The target is a PH domain-containing protein from Erwiniaceae.

Target sequence: MRKRIPVSSVPDEENESEWISLIQRIIPKIETELTGSLLWYSQNAQYVPGSVKIISVEQTEPSGYKMTYSFCWNVFNACLDIDADETTIQSVNFESRPDALIFDFIDTERAAAADEL

Starting minibinder sequence: SREARRRRIFEEMERVQDRARRELRRQLRAAVAANGYDPVVTHALYRALYRLLVRTNFAIFRAFKPLLQ

The two are predicted to dock like this:
């Protein structure tokens, strides 16, 4: 799924710190999509709100970028006495336009991955 | 089409995860029986294999992710 996020301007290609600052401000608009991969781990996995951290933004082609980020999640299963915090590193590709960033998110419509033995 | 290709990759990923889960379930049942259905050992085995399943699901997703991009 491609999601368009309006921005007023984009940084120079070489300025990673300005890219990180820009994307940091839009994290709340894409947090759900950035953490949607949890559906493929466990139905007992829950995202820890506010835990997205941008690690890097690198240019991969003209107007094309790869953001590497981390987030935290918890696995809770009372029957098994499991309450485990985890951190995962992921990446997402996006493209720049003069007035928008276009993120290429993995679109899933599955129920959470089966974790019953 | 690109959408059809992504759907097939998702379906294959789901099949691989389900196969791994069934194998872990089979191993859990065998290990529990081998220990005489002891409730303490059964709980420890179930806990250990459940955690392995979650890690396995993650590893499988990570392996398929490049094909989805």
């Amino acid at each position: 799924m491609r999601k368009r996020i309006p921005v007023s301007s984009v940084p120079d290609e070489e300025n990673e710190s300005e890219w990180i600052s820009l994307i940091q401000r839009i994290i709340p608009k894409i947090e759900t999509e950035l953490t949607g991969s949890l559906l493929w781990y466990s139905q007992n996995a829950q995202y820890v709100p506010g835990s997205v951290k941008i690690i890097s933004v690198e240019q991969t082609e003209p107007s094309g970028y790869k953001m590497t980020y981390s987030f935290c999640w918890n696995v809770f299963n009372a029957c098994l006495d499991i309450d485990a915090d985890e951190t995962t590193i992921q990446s997402v590709n996006f493209e720049s336009r003069p007035d928008a960033l276009i993120f290429d998110f993995i679109d899933t419509e599955r129920a959470a991955a089966a974790d019953e033995l | 089409s690109r959408e059809a290709r992504r759907r097939r990759i998702f379906e294959e990923m789901e099949r691989v995860q389900d196969r791994a889960r069934r194998e872990l379930r089979r191993q859990l049942r065998a290990a529990v029986a081998a220990n005489g259905y002891d409730p303490v050992v059964t709980h420890a085995l179930y806990r250990a294999l459940y955690r392995l399943l979650v890690r396995t699901n993650f590893a499988i997703f990570r392996a398929f992710k490049p094909l989805l991009q």

All structures and binding changes here come from a model's predictions for each variant, not from measurement.

Problem: Tyr50, on the binder's second helix, hydrogen-bonds to target Ser42, Asn44 and Asp115 and rests against Val75, Leu80 and Ile82. What does Tyr50Asn do?

Solution: It is predicted to weaken binding, so the starting design remains the baseline. The variant cannot be placed reliably on the target. Asparagine is probably too short and polar to replace the ring against those hydrophobic residues.

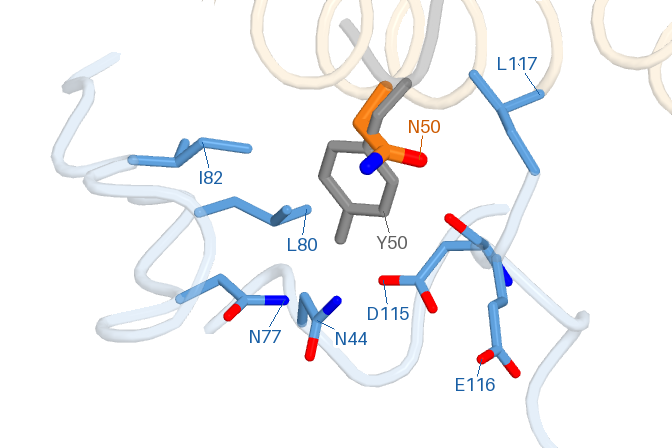
Tyr50Asn near target Asn44, Leu80, Ile82 and Asp115, with the old side chain gray, the new one orange and target residues blue. Here and below, any dashes link polar atoms that lie close in one sampled model; the discussion ignores those that don't recur across predictions.

Problem: Binder Met13, on the first helix, touches target Trp40, while binder Leu68, on the second, touches target Ile106. How does Met13Leu with Leu68Met fare?

Solution: The pair is predicted to be neutral and is not kept. Each new residue retains its predecessor's partner, suggesting that a similar hydrophobic side chain suffices.

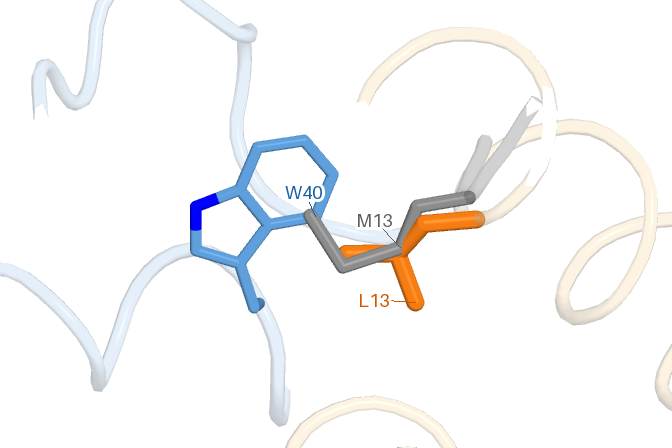
Met13Leu beside target Trp40.

Problem: On the binder's first helix, Gln17 hydrogen-bonds to the backbone of target Trp40, and Arg21 contacts target Ala114 and bonds to the Glu116 backbone. What follows from Gln17Trp with Arg21Leu?

Solution: This variant underperforms in silico, and the baseline stands. There is no dependable model of its contacts. Losing the hydrogen bonds or adding tryptophan's bulk could be responsible.

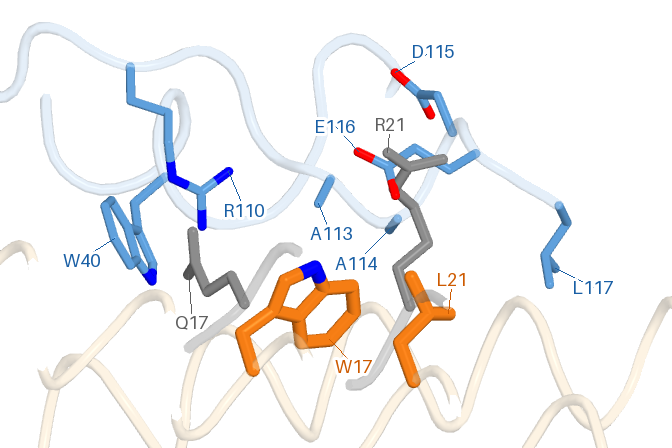
Gln17Trp and Arg21Leu with target Trp40, Ala114 and Glu116.

Problem: Binder Tyr50 bonds to target Ser42, Asn44 and Asp115. Farther along its helix, binder Lys65 bonds to target Gln90 and the Ser91 backbone and touches Ile106. What happens with Tyr50Phe and Lys65Gly?

Solution: The variant ranks level with the baseline and is set aside. Phenylalanine still lies against target Val75, Leu80 and Ile82, while glycine has no stable partner. Compared with Tyr50Asn, this suggests that the ring matters more than the hydroxyl, though a new hydrogen bond from binder Gln69 to target Asn93 may offset some loss.

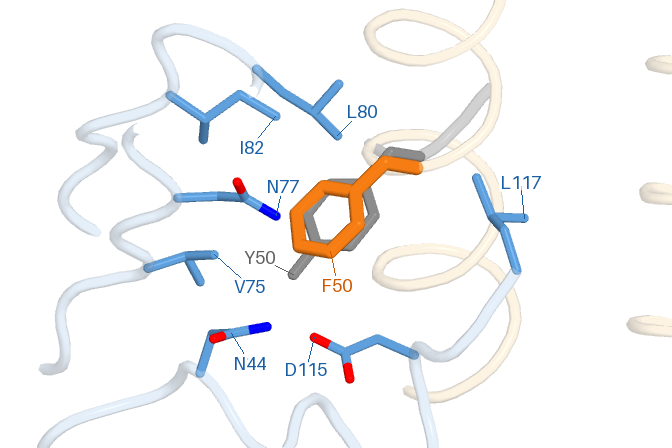
Tyr50Phe among target Val75, Asn77, Leu80, Ile82 and Asp115.

Problem: On the binder's second helix, Asn57 touches target Tyr41 and bonds to its backbone, whereas Arg62 has no consistent partner. How does Asn57Ala with Arg62Gln compare?

Solution: It ranks higher and becomes the baseline. Alanine sits against target Trp40 and Tyr41, with a backbone hydrogen bond to Trp40, and glutamine bonds to target Gln90. The smaller residue may let the helix settle closer, but the gain could come from either substitution.

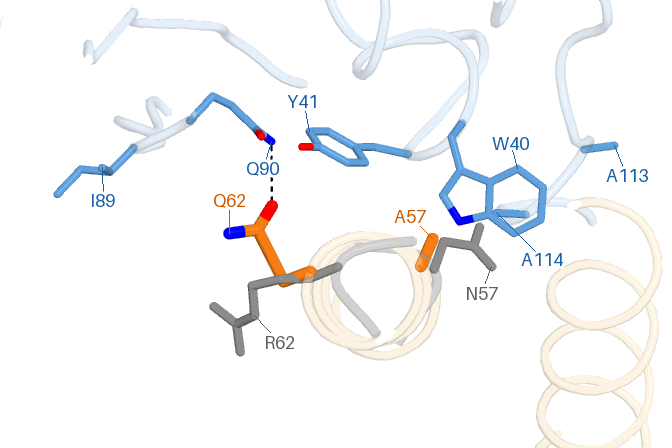
Asn57Ala and Arg62Gln with target Trp40, Tyr41 and Gln90.

Problem: Binder Gln17 now leans on target Ala114. What is the effect of Gln17Met?

Solution: It is expected to make little difference, so glutamine stays. Methionine meets target Ala113 instead. The baseline already lacks this position's hydrogen bond to target Trp40, so the substitution may simply trade one modest contact for another.

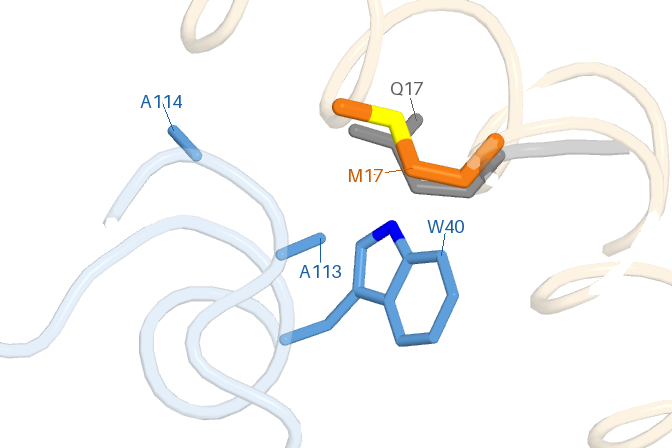
Gln17Met near target Trp40, Ala113 and Ala114.

Problem: In the binder's first helix, Arg6 forms a salt bridge with target Asp104, and Met13 meets target Trp40. Where does Arg6His with Met13Tyr rank?

Solution: It ranks far lower and is dropped. No trustworthy bound arrangement emerges. Histidine, shorter and mostly uncharged, probably gives up the salt bridge, and tyrosine may crowd target Trp40.

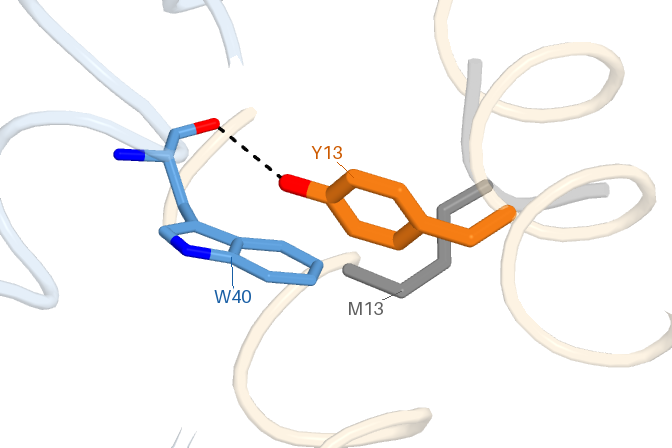
Met13Tyr next to target Trp40.

Problem: Midway along the binder's second helix, Val54 contacts target Ser42 and Trp73, and Ala57 contacts target Trp40 and Tyr41. What do Val54Phe and Ala57Val do together?

Solution: They are predicted to be strongly deleterious, and neither is kept. The modelled complex is too uncertain to read. Both substitutions add volume, which may hold the helix away from the target.

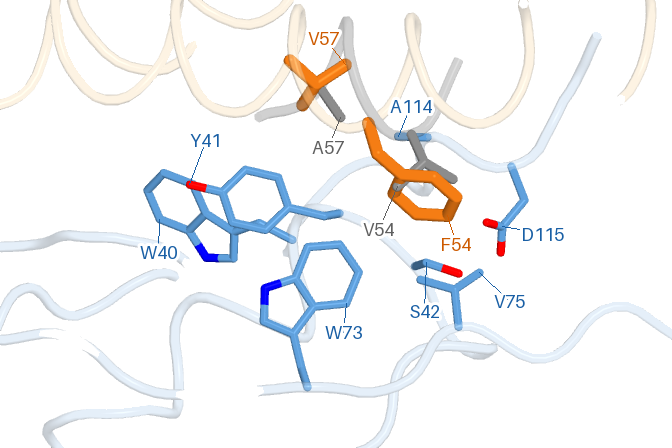
Val54Phe and Ala57Val with target Trp40, Tyr41, Ser42 and Trp73.

Problem: On the binder's second helix, Leu49 touches target Leu117, and Lys65 hydrogen-bonds to target Gln90 and Ser91. What comes of Leu49Ala with Lys65His?

Solution: This variant outperforms the baseline in silico and replaces it. Alanine still reaches target Leu117, and histidine both bonds to and lies against target Gln90. Binder Gln62 also gains a hydrogen bond to the backbone of target Ile89. A better fit along that target strand is plausible, although neither substitution is tested alone.

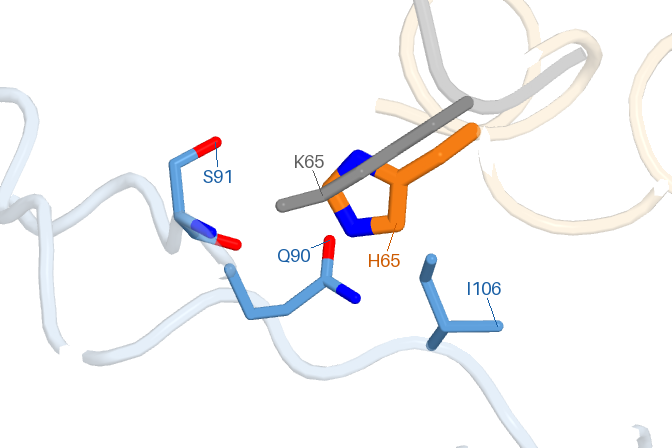
Lys65His near target Gln90, Ser91 and Ile106.

Problem: Binder Met13 still rests on target Trp40. How does Met13Val fare?

Solution: Predicted binding is essentially unchanged, and methionine remains. Valine keeps the same contact, as leucine does, so this position appears to accept aliphatic side chains of several shapes.

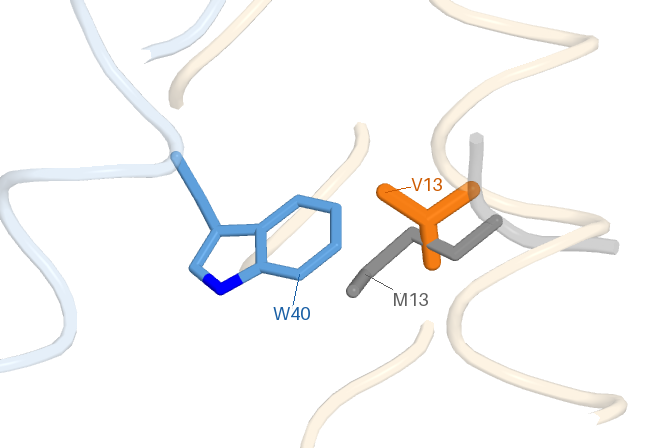
Met13Val alongside target Trp40.

Problem: Leu28, on the binder's first helix, touches target Leu117. Phe61, on its second, covers target Ser37, Trp40 and Tyr41. What should we expect from Leu28Phe with Phe61Asn?

Solution: The pair is expected to hurt badly and is discarded. Binder Phe28 keeps the contact with target Leu117. Binder Asn61 touches target Trp40 and Tyr41 and bonds to the Trp40 backbone, but no longer reaches Ser37. A hydrogen bond may be poor compensation for an aromatic ring, though the added bulk at position 28 could contribute.

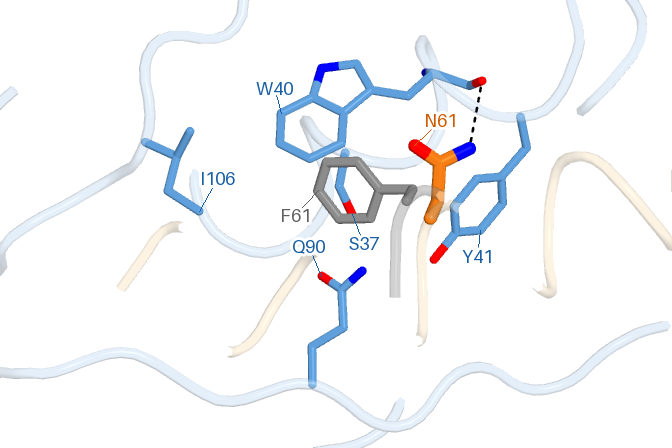
Phe61Asn facing target Ser37, Trp40 and Tyr41.

Problem: Binder Leu24, on the first helix, only grazes target Leu117, while binder Phe61 lies over target Ser37, Trp40 and Tyr41. What about Leu24Arg with Phe61Tyr?

Solution: The variant underperforms by a wide margin in silico, leaving the baseline intact. Its placement is unreliable, so contacts cannot explain the result. The added hydroxyl may fit poorly against the target helix, or arginine may disturb the binder's own packing.

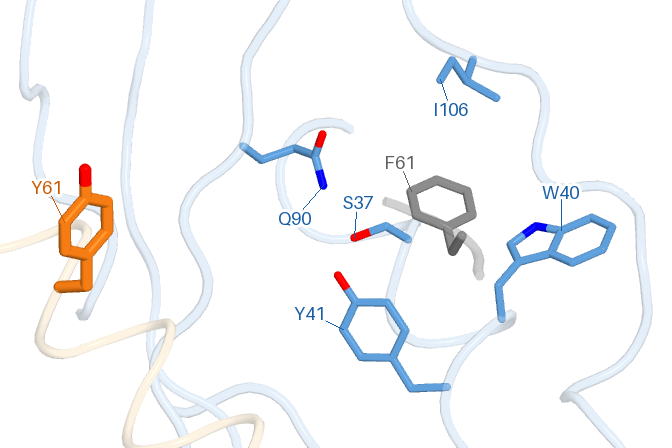
Phe61Tyr, overlaid on the baseline's pose, with target Ser37, Trp40 and Tyr41.

Problem: Phe58, on the binder's second helix, sits against target Tyr41 and Thr88. What does Phe58His do?

Solution: It is predicted to strengthen binding greatly and gives the new baseline. Histidine keeps the contact with target Tyr41, adds one with Trp73 and hydrogen-bonds to Thr88. As the only substitution, it earns the credit. Its smaller, polar ring probably suits a site where aromatic side chains adjoin a hydroxyl group.

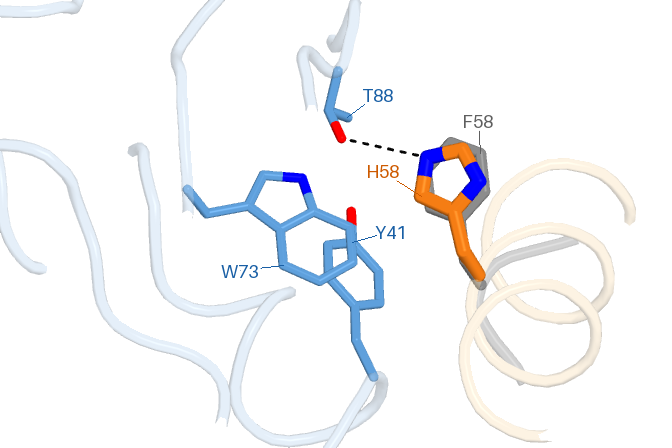
Phe58His among target Tyr41, Trp73 and Thr88.

Problem: Arg2, at the start of the binder's first helix, forms a salt bridge with target Asp104 but also lies near the target's own Arg2. Binder Leu53, on the second helix, touches target Asp115. How does Arg2Gly with Leu53Asp compare?

Solution: It ranks much lower and is not adopted. The model finds no convincing complex. Aspartate would put a negative charge beside target Asp115, making repulsion a likely cause, while glycine removes a salt bridge and may loosen the helix.

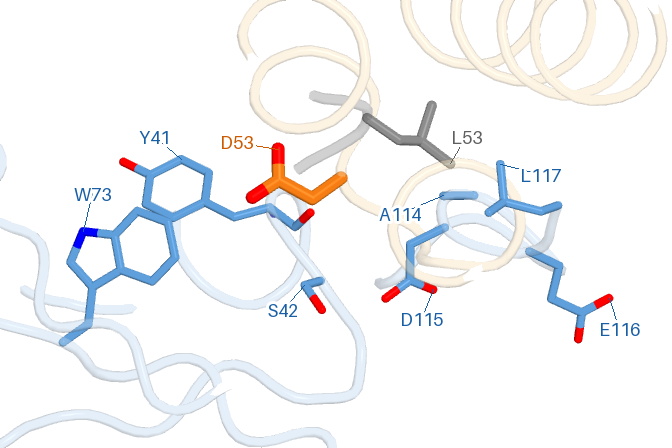
Leu53Asp, overlaid on the baseline's pose, with target Ser42, Asp115 and Leu117.

Problem: Binder Ala57 touches target Tyr41 and makes a backbone hydrogen bond to Trp40. One turn away, binder Phe61 contacts both, along with target Ser37. What follows from Ala57Glu with Phe61Trp?

Solution: The combination is predicted to weaken binding sharply, so the baseline holds. Glutamate only brushes target Trp40, Tyr41, Ala113 and Ala114, and the backbone bond is gone. Tryptophan keeps the old ring's partners and bonds to target Gln90. A charged residue in alanine's snug site is a plausible cause, but the larger ring may also shift the helix.

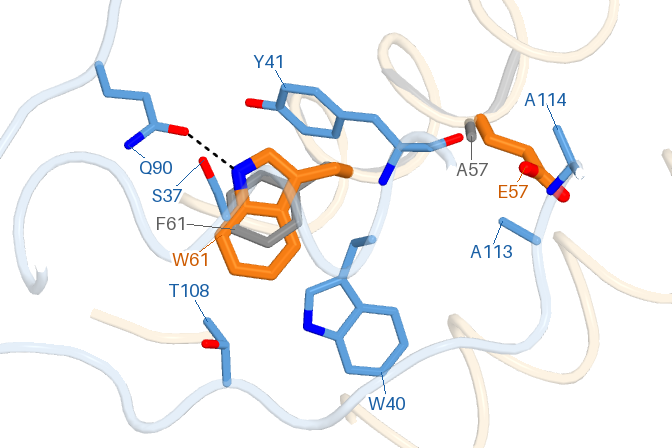
Ala57Glu and Phe61Trp with target Ser37, Trp40, Tyr41 and Gln90.

Problem: Binder Ala57 and His58 both touch target Tyr41. The first also bonds to target Trp40, and the second engages target Trp73 and Thr88. Where does Ala57Ile with His58Thr land?

Solution: It is predicted to be highly deleterious and is rejected. Isoleucine meets target Tyr41, Ala114 and Asp115 but lacks the Trp40 bond, and threonine retains only Tyr41. Binder Gln62 also loses its bonds to target Ile89 and Gln90. Crowding at position 57 and the missing histidine ring may both contribute.

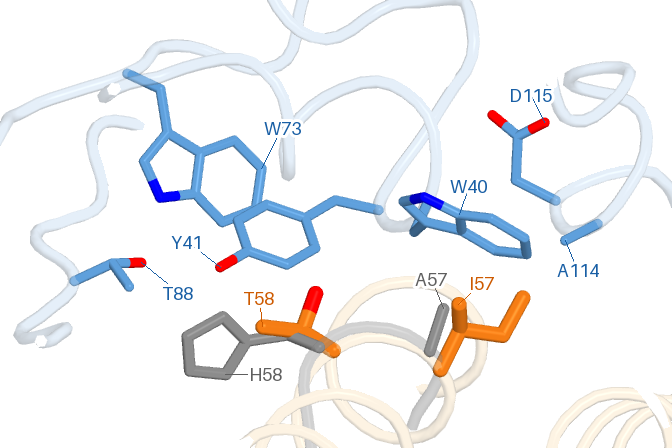
Ala57Ile and His58Thr with target Trp40, Tyr41, Trp73 and Thr88.

The best design overall carries Leu49Ala, Asn57Ala, Phe58His, Arg62Gln and Lys65His, and it ranks far higher than the start in silico.

Final sequence: SREARRRRIFEEMERVQDRARRELRRQLRAAVAANGYDPVVTHALYRAAYRLLVRTAHAIFQAFHPLLQ

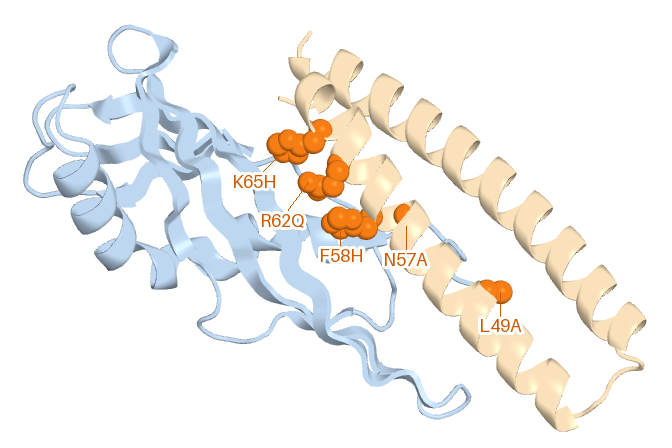
The whole final complex, with the target pale blue, the binder pale orange and side chains that differ from the start as orange spheres.

What, then, does this target want? The predictions favor an interface carried mainly by the binder's second helix. The clearest preference is histidine at position 58, meeting target Tyr41 and Trp73 while bonding to Thr88. Binder position 50 appears to need an aromatic ring against target Leu80 and Ile82. Paired substitutions point to a small alanine at 57 and phenylalanine at 61 beside target Trp40 and Tyr41, and to glutamine at 62 and histidine at 65 as hydrogen-bond partners for target Gln90. On the first helix, the favored designs keep an aliphatic residue at 13 against target Trp40, and arginines at 2 and 6 near target Asp104.

The predictions argue against a short polar residue at binder position 50. With less certainty about individual causes, they also discourage extra bulk at 54 and 57, negative charge at 53 or 57, replacing Phe61 even with another aromatic residue, and giving up the salt bridges to target Asp104.